The site was dominated by a leucine on one of the target's helices, a greasy side chain against which several binder residues packed together. The target was a DUF982 domain-containing protein from Rhizobiaceae, a family named for its unknown function, and the binder was a nanobody. All structures here were modelled and every effect on binding was predicted from them; nothing was measured.

Target sequence: MSTLVIESDFTVAWKVPVQVRVGRGFVESVRGPEEGLQYLSYRWPVTSGTCYDEARLKCLRALQKRFPCEAARDAFILAAQEARMLAS
Starting nanobody sequence: EVQLVESGGGLVQPGGSLRLSCAASGSTISTNLVAWYRQAPGKGRELVAGIVFKDNTLYADSVKGRFTISRDNAKNTLYLQMNSLRPEDTAVYYCAFYKFIPSRNTVRLYWGQGTLVTVSS

The two are predicted to dock like this:
């Protein structure tokens, strides 16, 4: 019989959101690694590439308190640049 | 309350296989991010495999091609099929479930107690 272990709630927001544009749409703000993973999963134009793969791994690790949240932001920016989605 | 019950660990010879299970209750795992982590003696806990949105899977380079993460949403259970096991896979394996709380922009992270996998002659 296993005992559940809970870690305390922790903040997973980026201090400065990342601005992206999906296709020809409006600029949208991505505010943390959870939203980042949603964009990488549902809104990305090409689901491949070195930066794409790294951003997914680092955002997931950040959500599990195993990678710095702001460093995951850096990886997401590189993936957005790779996909030509970075708006600023 | 959320509970995670891991099972399936044990002693196995190199080249062998094991299947780990993590039964969840108190929350639905089908709509959330889930992962297996492992912790070898004297090392930190490292990501082994995860399932993210749209059922996309992720693997650490050290286990690609040998391990397969999956889930059975009807049973609310996460699995890790481990094939071609090596001594360096020896570790306590933990399943992890996170719950995102949008109103507070925070995460609550749940871990099982772990199941020991020993790969030795």
């Amino acid at each position: 019989m296993s005992t559940l272990v809970i870690e305390s709630d922790f903040t997973v927001a980026w201090k400065v959101p990342v601005q992206v544009r999906v296709g020809r749409g409006f600029v949208e703000s991505v505010r943390g690694p959870e939203e980042g993973l949603q964009y990488l999963s549902y809104r990305w134009p090409v689901t491949s590439g070195t930066c794409y793969d790294e951003a997914r791994l680092k955002c997931l690790r950040a959500l599990q308190k195993r990678f710095p949240c702001e460093a995951a932001r850096d990886a997401f920016i590189l993936a957005a640049q790779e996909a030509r989605m970075l708006a600023s | 309350e959320v509970q995670l019950v891991e099972s399936g660990g044990g002693l196995v010879q190199p080249g062998g296989s094991l299947r780990l299970s993590c039964a969840a209750s108190g929350s639905t795992i089908s709509t959330n991010l889930v992962a297996w982590y492992r912790q070898a003696p004297g090392k930190g806990r490292e990501l082994v495999a995860g399932i993210v949105f749209k059922d996309n899977t992720l693997y650490a380079d050290s286990v690609k091609g040998r391990f397969t993460i999956s889930r059975d949403n009807a049973k609310n259970t996460l699995y890790l099929q481990m094939n071609s096991l090596r001594p360096e896979d020896t570790a306590v394996y933990y399943c992890a479930f996170y719950k995102f709380i949008p109103s507070r922009n925070t995460v609550r992270l749940y871990w099982g107690q772990g199941t020991l996998v020993t790969v030795s002659s």

Residues were numbered sequentially along each chain shown, so nanobody positions may differ from the usual antibody schemes. The central leucine was target L60. In the starting design it was covered by binder L33 (CDR1), L47 (framework), V52 and L58 (both CDR2). Binder F53 packed on target E34, L37, Q38 and Y42, while CDR3 ran beside the target's N-terminal segment, where the backbones of binder N105, V107 and L109 hydrogen-bonded with those of target V12, F10 and E7. Each candidate below was compared with the best design so far, called the template; the starting design was the first.

The first candidate carried Y98->R. With this substitution, the binder was expected to bind much less tightly, and the template was kept. Y98, in CDR3, had packed on target L63. The model gave no trustworthy placement for R98, so its new contacts could not be read. A likely reason is that a charged side chain is a poor replacement for an aromatic ring against leucine.

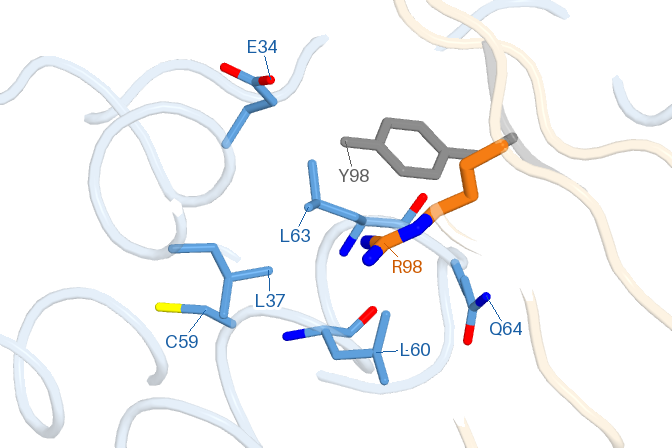
Close-up of Y98->R laid onto the earlier design's pose, with the old side chain in gray, the new one in orange and target residues including E34, L60, L63 and Q64 in blue. These views use one predicted model apiece and draw its polar contacts as dashes; the discussion ignores those that don't recur across predictions.

The next candidate carried L58->G. Per the model, this substitution probably lowered affinity for the target by a wide margin, and the template stood. L58 had packed on target R56, L57 and L60. Glycine has no side chain to cover those residues, which may explain the loss, although the complex was not modelled reliably.

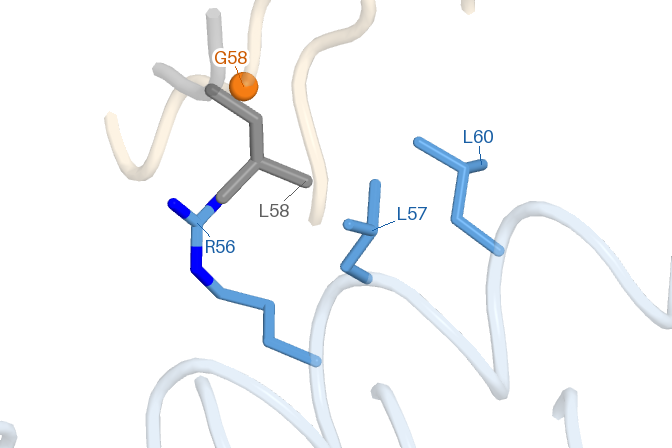
Close-up of L58->G beside target residues R56, L57 and L60.

A double candidate followed, L33->K with V107->E. The pair was expected to lower affinity for the target greatly, and was not carried forward. L33 had packed on target L60, and V107 on target F10 and V12. Both substitutions put charge where nonpolar contact had been, a plausible cause of the failure. Without a dependable pose, the blame could not be divided between them.

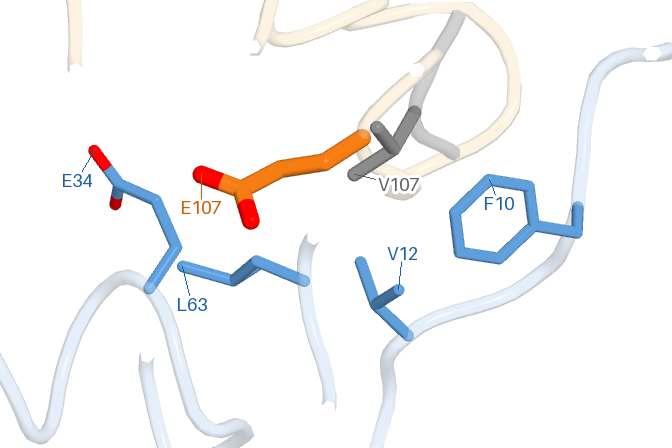
Close-up of V107->E laid onto the earlier design's pose, near target residues F10, V12, E34 and L63.

L58->Y was then combined with T106->F. Carrying both, the binder was predicted to bind the target far less readily, so the template was unchanged. L58 had covered target R56, L57 and L60, and T106 had packed on target F10. Both new side chains are larger and aromatic, and crowding is a possible explanation, but the uncertain model showed neither where they went nor which one mattered.

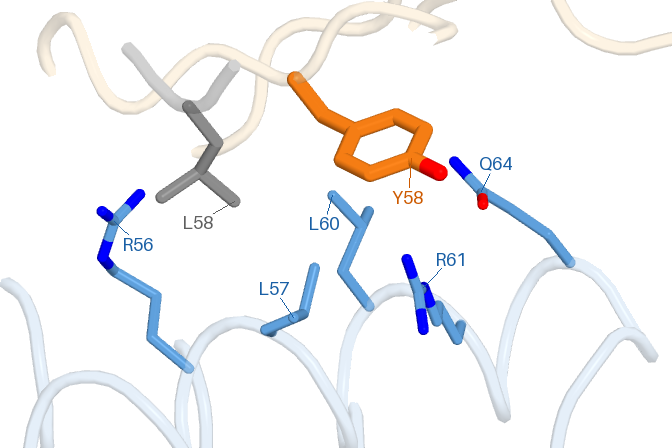
Close-up of L58->Y with target residues R56, L57, L60, R61 and Q64.

Another pair joined L58->G to F100->L. With these substitutions, the binder was expected to bind much less tightly, and the template was retained. F100, in CDR3, had packed on target V12 and E34. L58->G had already been predicted to be very harmful alone, so losing the leucine side chain probably sufficed here; the effect of F100->L remained unknown.

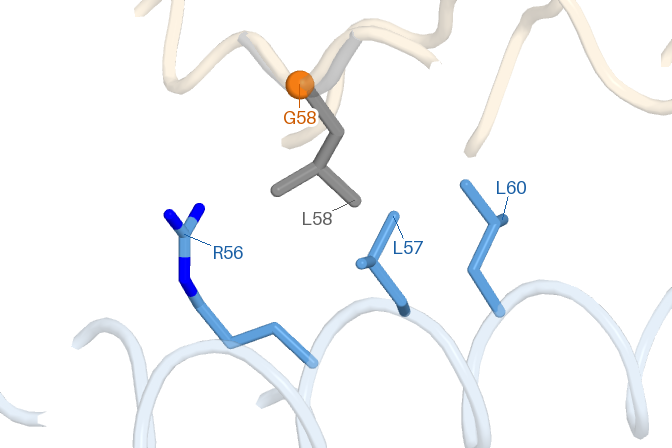
Close-up of L58->G laid onto the earlier design's pose, with target residues R56, L57 and L60.

The next candidate carried N56->Y. Per the model, this substitution probably lowered affinity for the target severely, and it was dropped. N56, in CDR2, had made only slight contact with target S41, Y52 and R56. Tyrosine is much bulkier than asparagine and may not have fitted there, but no credible pose was available to test that idea.

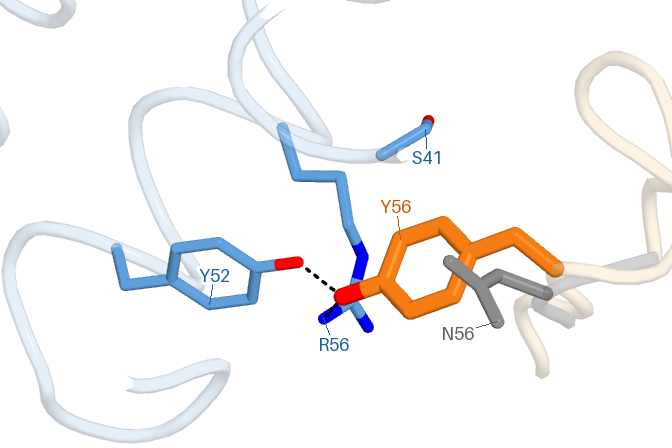
Close-up of N56->Y near target residues S41, Y52 and R56.

V52->A and L58->A were tried together. The pair was expected to reduce affinity for the target strongly, leaving the template in place. V52 had packed on target L60, and L58 on target R56, L57 and L60. Alanine is nonpolar but small, so the two changes together probably uncovered too much of the leucine surface. Their separate effects were not resolved, and the pose was unreliable.

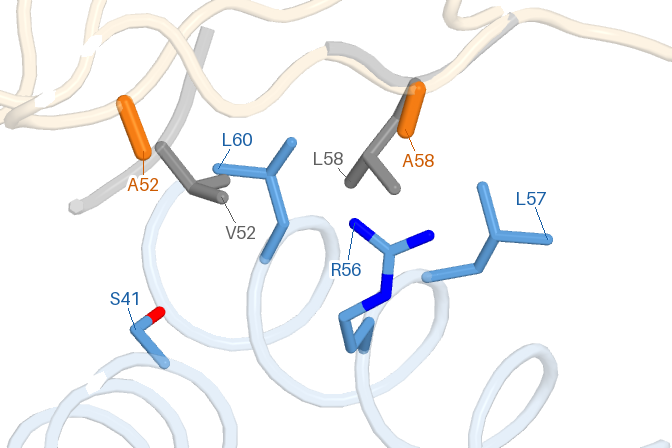
Close-up of L58->A and V52->A laid onto the earlier design's pose, with target residues S41, R56, L57 and L60.

The following candidate paired L33->F with Y110->V. Carrying both, the binder was predicted to bind the target much less readily, and the template was kept. L33 had packed on target L60, while Y110, in CDR3, had packed on target L4 and I6. Phenylalanine keeps the nonpolar character of leucine but is larger, and valine gives up an aromatic ring. Either could have contributed, and the model located neither with confidence.

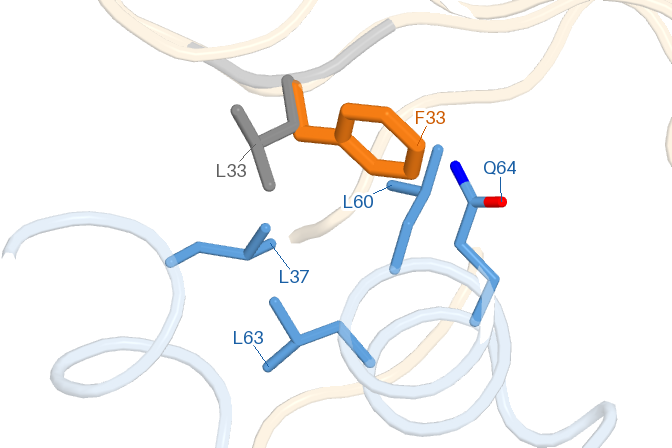
Close-up of L33->F laid onto the earlier design's pose, with target residues L37, L60, L63 and Q64.

L33->W was next combined with R108->K. With these substitutions, the binder was expected to bind far less tightly, so the template did not change. R108 had packed on target I6 and D9 and formed a salt bridge with D9. Lysine keeps the positive charge, whereas tryptophan is much larger than the leucine it replaced, which makes position 33 the likelier source of trouble. That remained an inference, since the pose was doubtful.

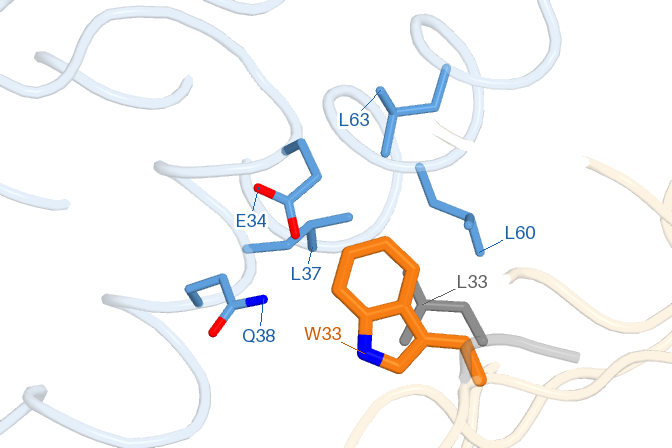
Close-up of L33->W with target residues E34, L37, Q38, L60 and L63.

R108->S was then tested alone. Per the model, it probably left affinity for the target about the same, and the template, with R108, was retained. The salt bridge to target D9 disappeared, and S108 touched only the edges of target E7 and D9. Binder T106 now packed on D9, which may have offset part of the loss. The charge pair therefore seemed to add little to predicted binding.

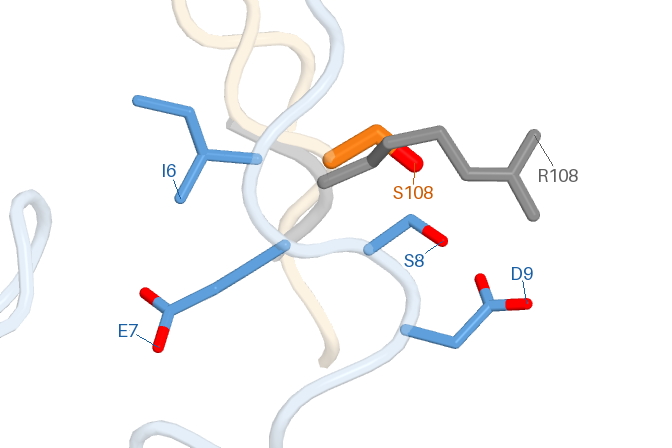
Close-up of R108->S near target residues I6, E7, S8 and D9.

L33->F was also tried without a partner. This substitution was expected to lower affinity for the target drastically, and the template stayed. It was therefore sufficient to account for the failure of the earlier pair containing it. Leucine at this position had packed on target L60; the larger aromatic ring probably did not fit the same space, though no firm pose confirmed this.

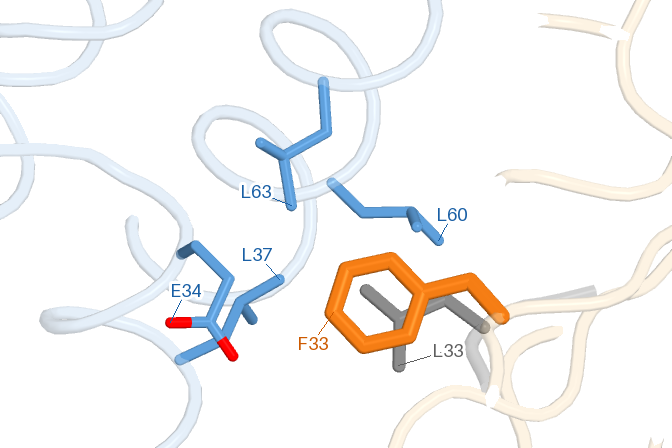
Close-up of L33->F with target residues E34, L37, L60 and L63.

The next candidate carried L33->E. The binder was predicted to bind the target far less readily, and the substitution was rejected. Glutamate would place a negative charge where leucine had met target L60, an unfavorable exchange for a nonpolar contact. Its actual position could not be modelled with confidence.

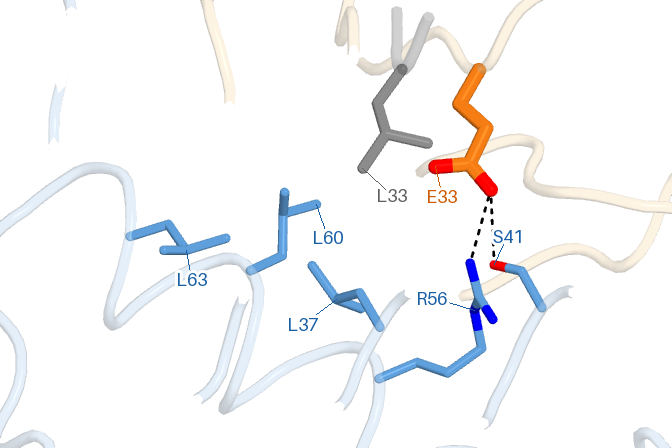
Close-up of L33->E with target residues L37, S41, R56, L60 and L63.

At the tip of CDR3, the next candidate carried N105->Y. With this substitution, the binder was expected to bind much more tightly, and it became the new template. N105 had packed on target A13 and shared a backbone hydrogen bond with target V12. Y105 kept that backbone bond, packed on target V12, A13, R31 and E35, and added a hydrogen bond to E35. The likely advantage of tyrosine is that it offers both a broad ring and a polar hydroxyl.

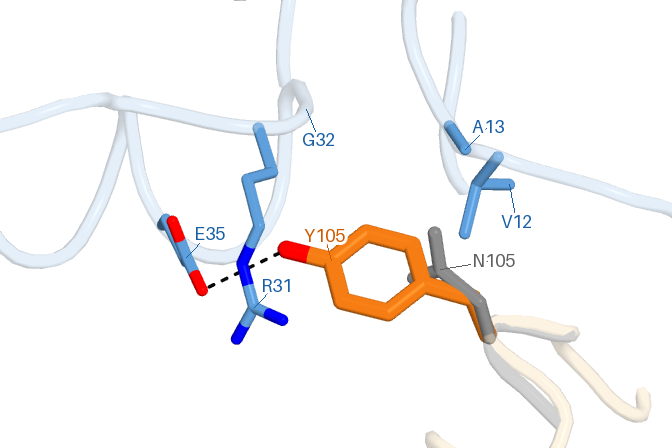
Close-up of N105->Y with target residues V12, A13, R31, G32 and E35.

On that template, L33->V was combined with L58->A. Per the model, the pair probably boosted affinity for the target, a clear gain, and both were carried forward. The contacts did not explain it: V33 only grazed target L60, and A58 only grazed target R56 and L57, where the leucines had packed more fully. Relief of crowding by the smaller nonpolar side chains is possible, but the two effects were not separated.

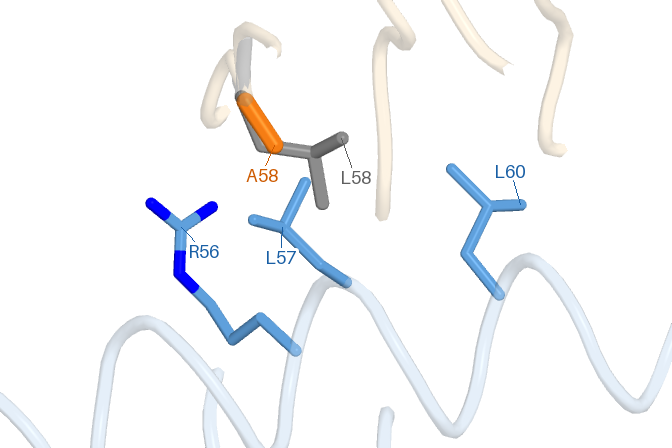
Close-up of L58->A with target residues R56, L57 and L60.

The next candidate carried G50->I. This substitution was expected to lower affinity for the target greatly, and the template was kept. G50, in CDR2, had lain close to target L60 with only slight contact. Isoleucine is nonpolar, so bulk is a likelier problem than polarity, but the model provided no sound pose in which to see a clash.

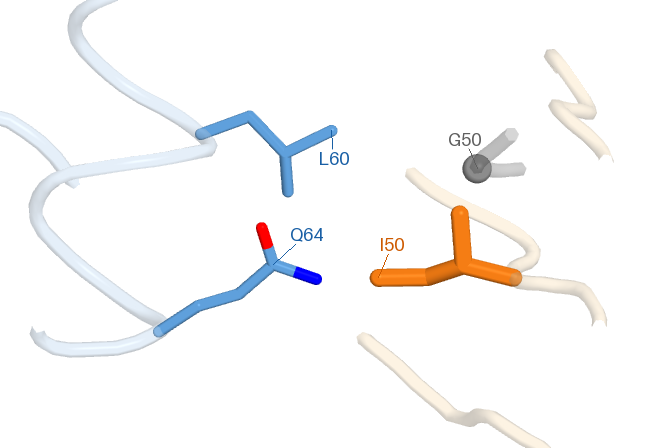
Close-up of G50->I near target residues L60 and Q64.

A58->D and L109->V were then introduced together. Carrying both, the binder was predicted to bind the target more readily, a clear improvement, and it became the template. D58 packed on target L57 and formed salt bridges with target R61 and R66, whereas A58 had made only slight contact. V109 lost the backbone hydrogen bond with target E7 and only skimmed E7 and F10. Elsewhere, V33 now packed on target L60, L63 and Q64, while binder L4 and Y37 lost some packing. The new charge pairing is the likeliest benefit, though neither substitution was tested alone.

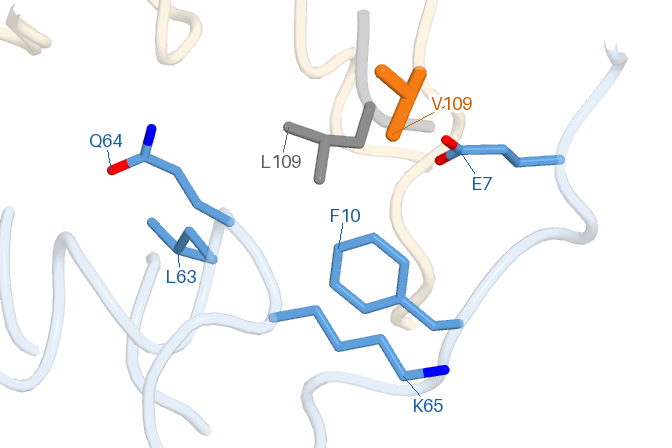
Close-up of L109->V with target residues E7, F10, L63, Q64 and K65.

G50->F was next paired with V109->Y. With these substitutions, the binder was expected to bind far less tightly, and the template was retained. Both new rings made contact, F50 with target L60 and Y109 with target F10. However, V33 lost its packing on target L63 and Q64, and D58 its packing on L57. The added bulk probably disturbed neighboring contacts, but the share of each substitution was unclear.

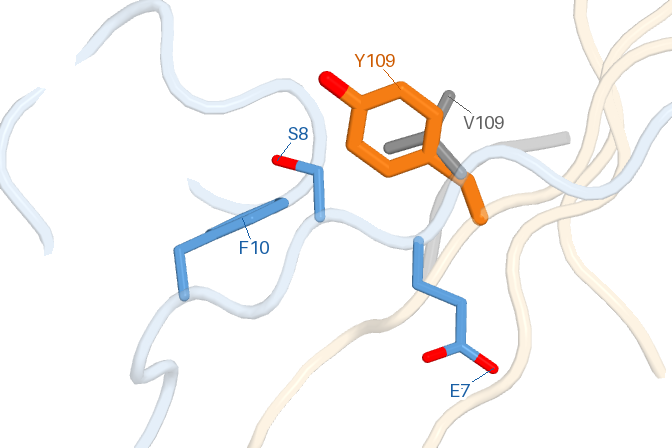
Close-up of V109->Y with target residues E7, S8 and F10.

The best design overall was thus the template carrying V33, D58, Y105 and V109, predicted to bind far better than the starting nanobody.

Best nanobody sequence: EVQLVESGGGLVQPGGSLRLSCAASGSTISTNVVAWYRQAPGKGRELVAGIVFKDNTDYADSVKGRFTISRDNAKNTLYLQMNSLRPEDTAVYYCAFYKFIPSRYTVRVYWGQGTLVTVSS

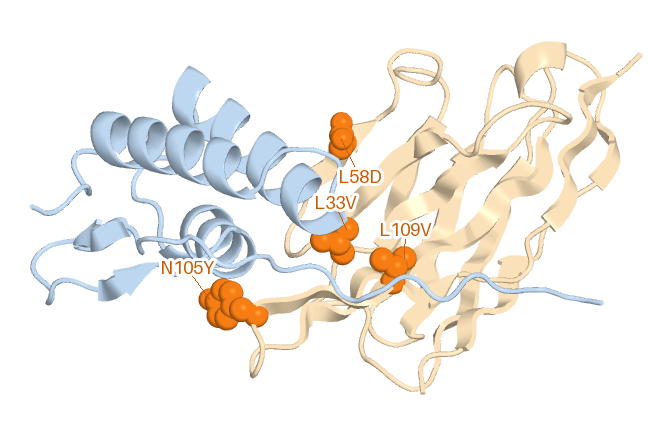
The whole final complex, with the target in pale blue, the binder in pale orange and the side chains that differ from the start shown as orange spheres.

The predictions favored a binder that covers the surface around target L60 with modest nonpolar side chains. At position 33, phenylalanine and glutamate each failed alone, and lysine and tryptophan failed in pairs; valine succeeded, but only alongside a change at position 58. V52 is best kept as a nonpolar contact to L60, with the caution that its loss was tested only together with L58->A. G50 should stay small, since isoleucine failed there alone and phenylalanine failed in a pair.

Position 58 lies near target R61 and R66, and an acidic side chain appears to suit it. Glycine should be avoided there, while alanine failed in one pairing and succeeded in another. The clearest single lesson came from position 105, where tyrosine reached target R31 and E35 while keeping its backbone bond to V12. F53, packed on target E34, L37, Q38 and Y42, and V107, on F10 and V12, also carry the modelled interface and call for nonpolar side chains, although F53 was never varied and V107 only in a pair. An aromatic residue is favored over arginine at position 98, and N56 over tyrosine at position 56. The salt bridge from R108 to target D9 appears dispensable. Above all, the predictions warn against charge facing the leucine surface and against added bulk where the fit is already close.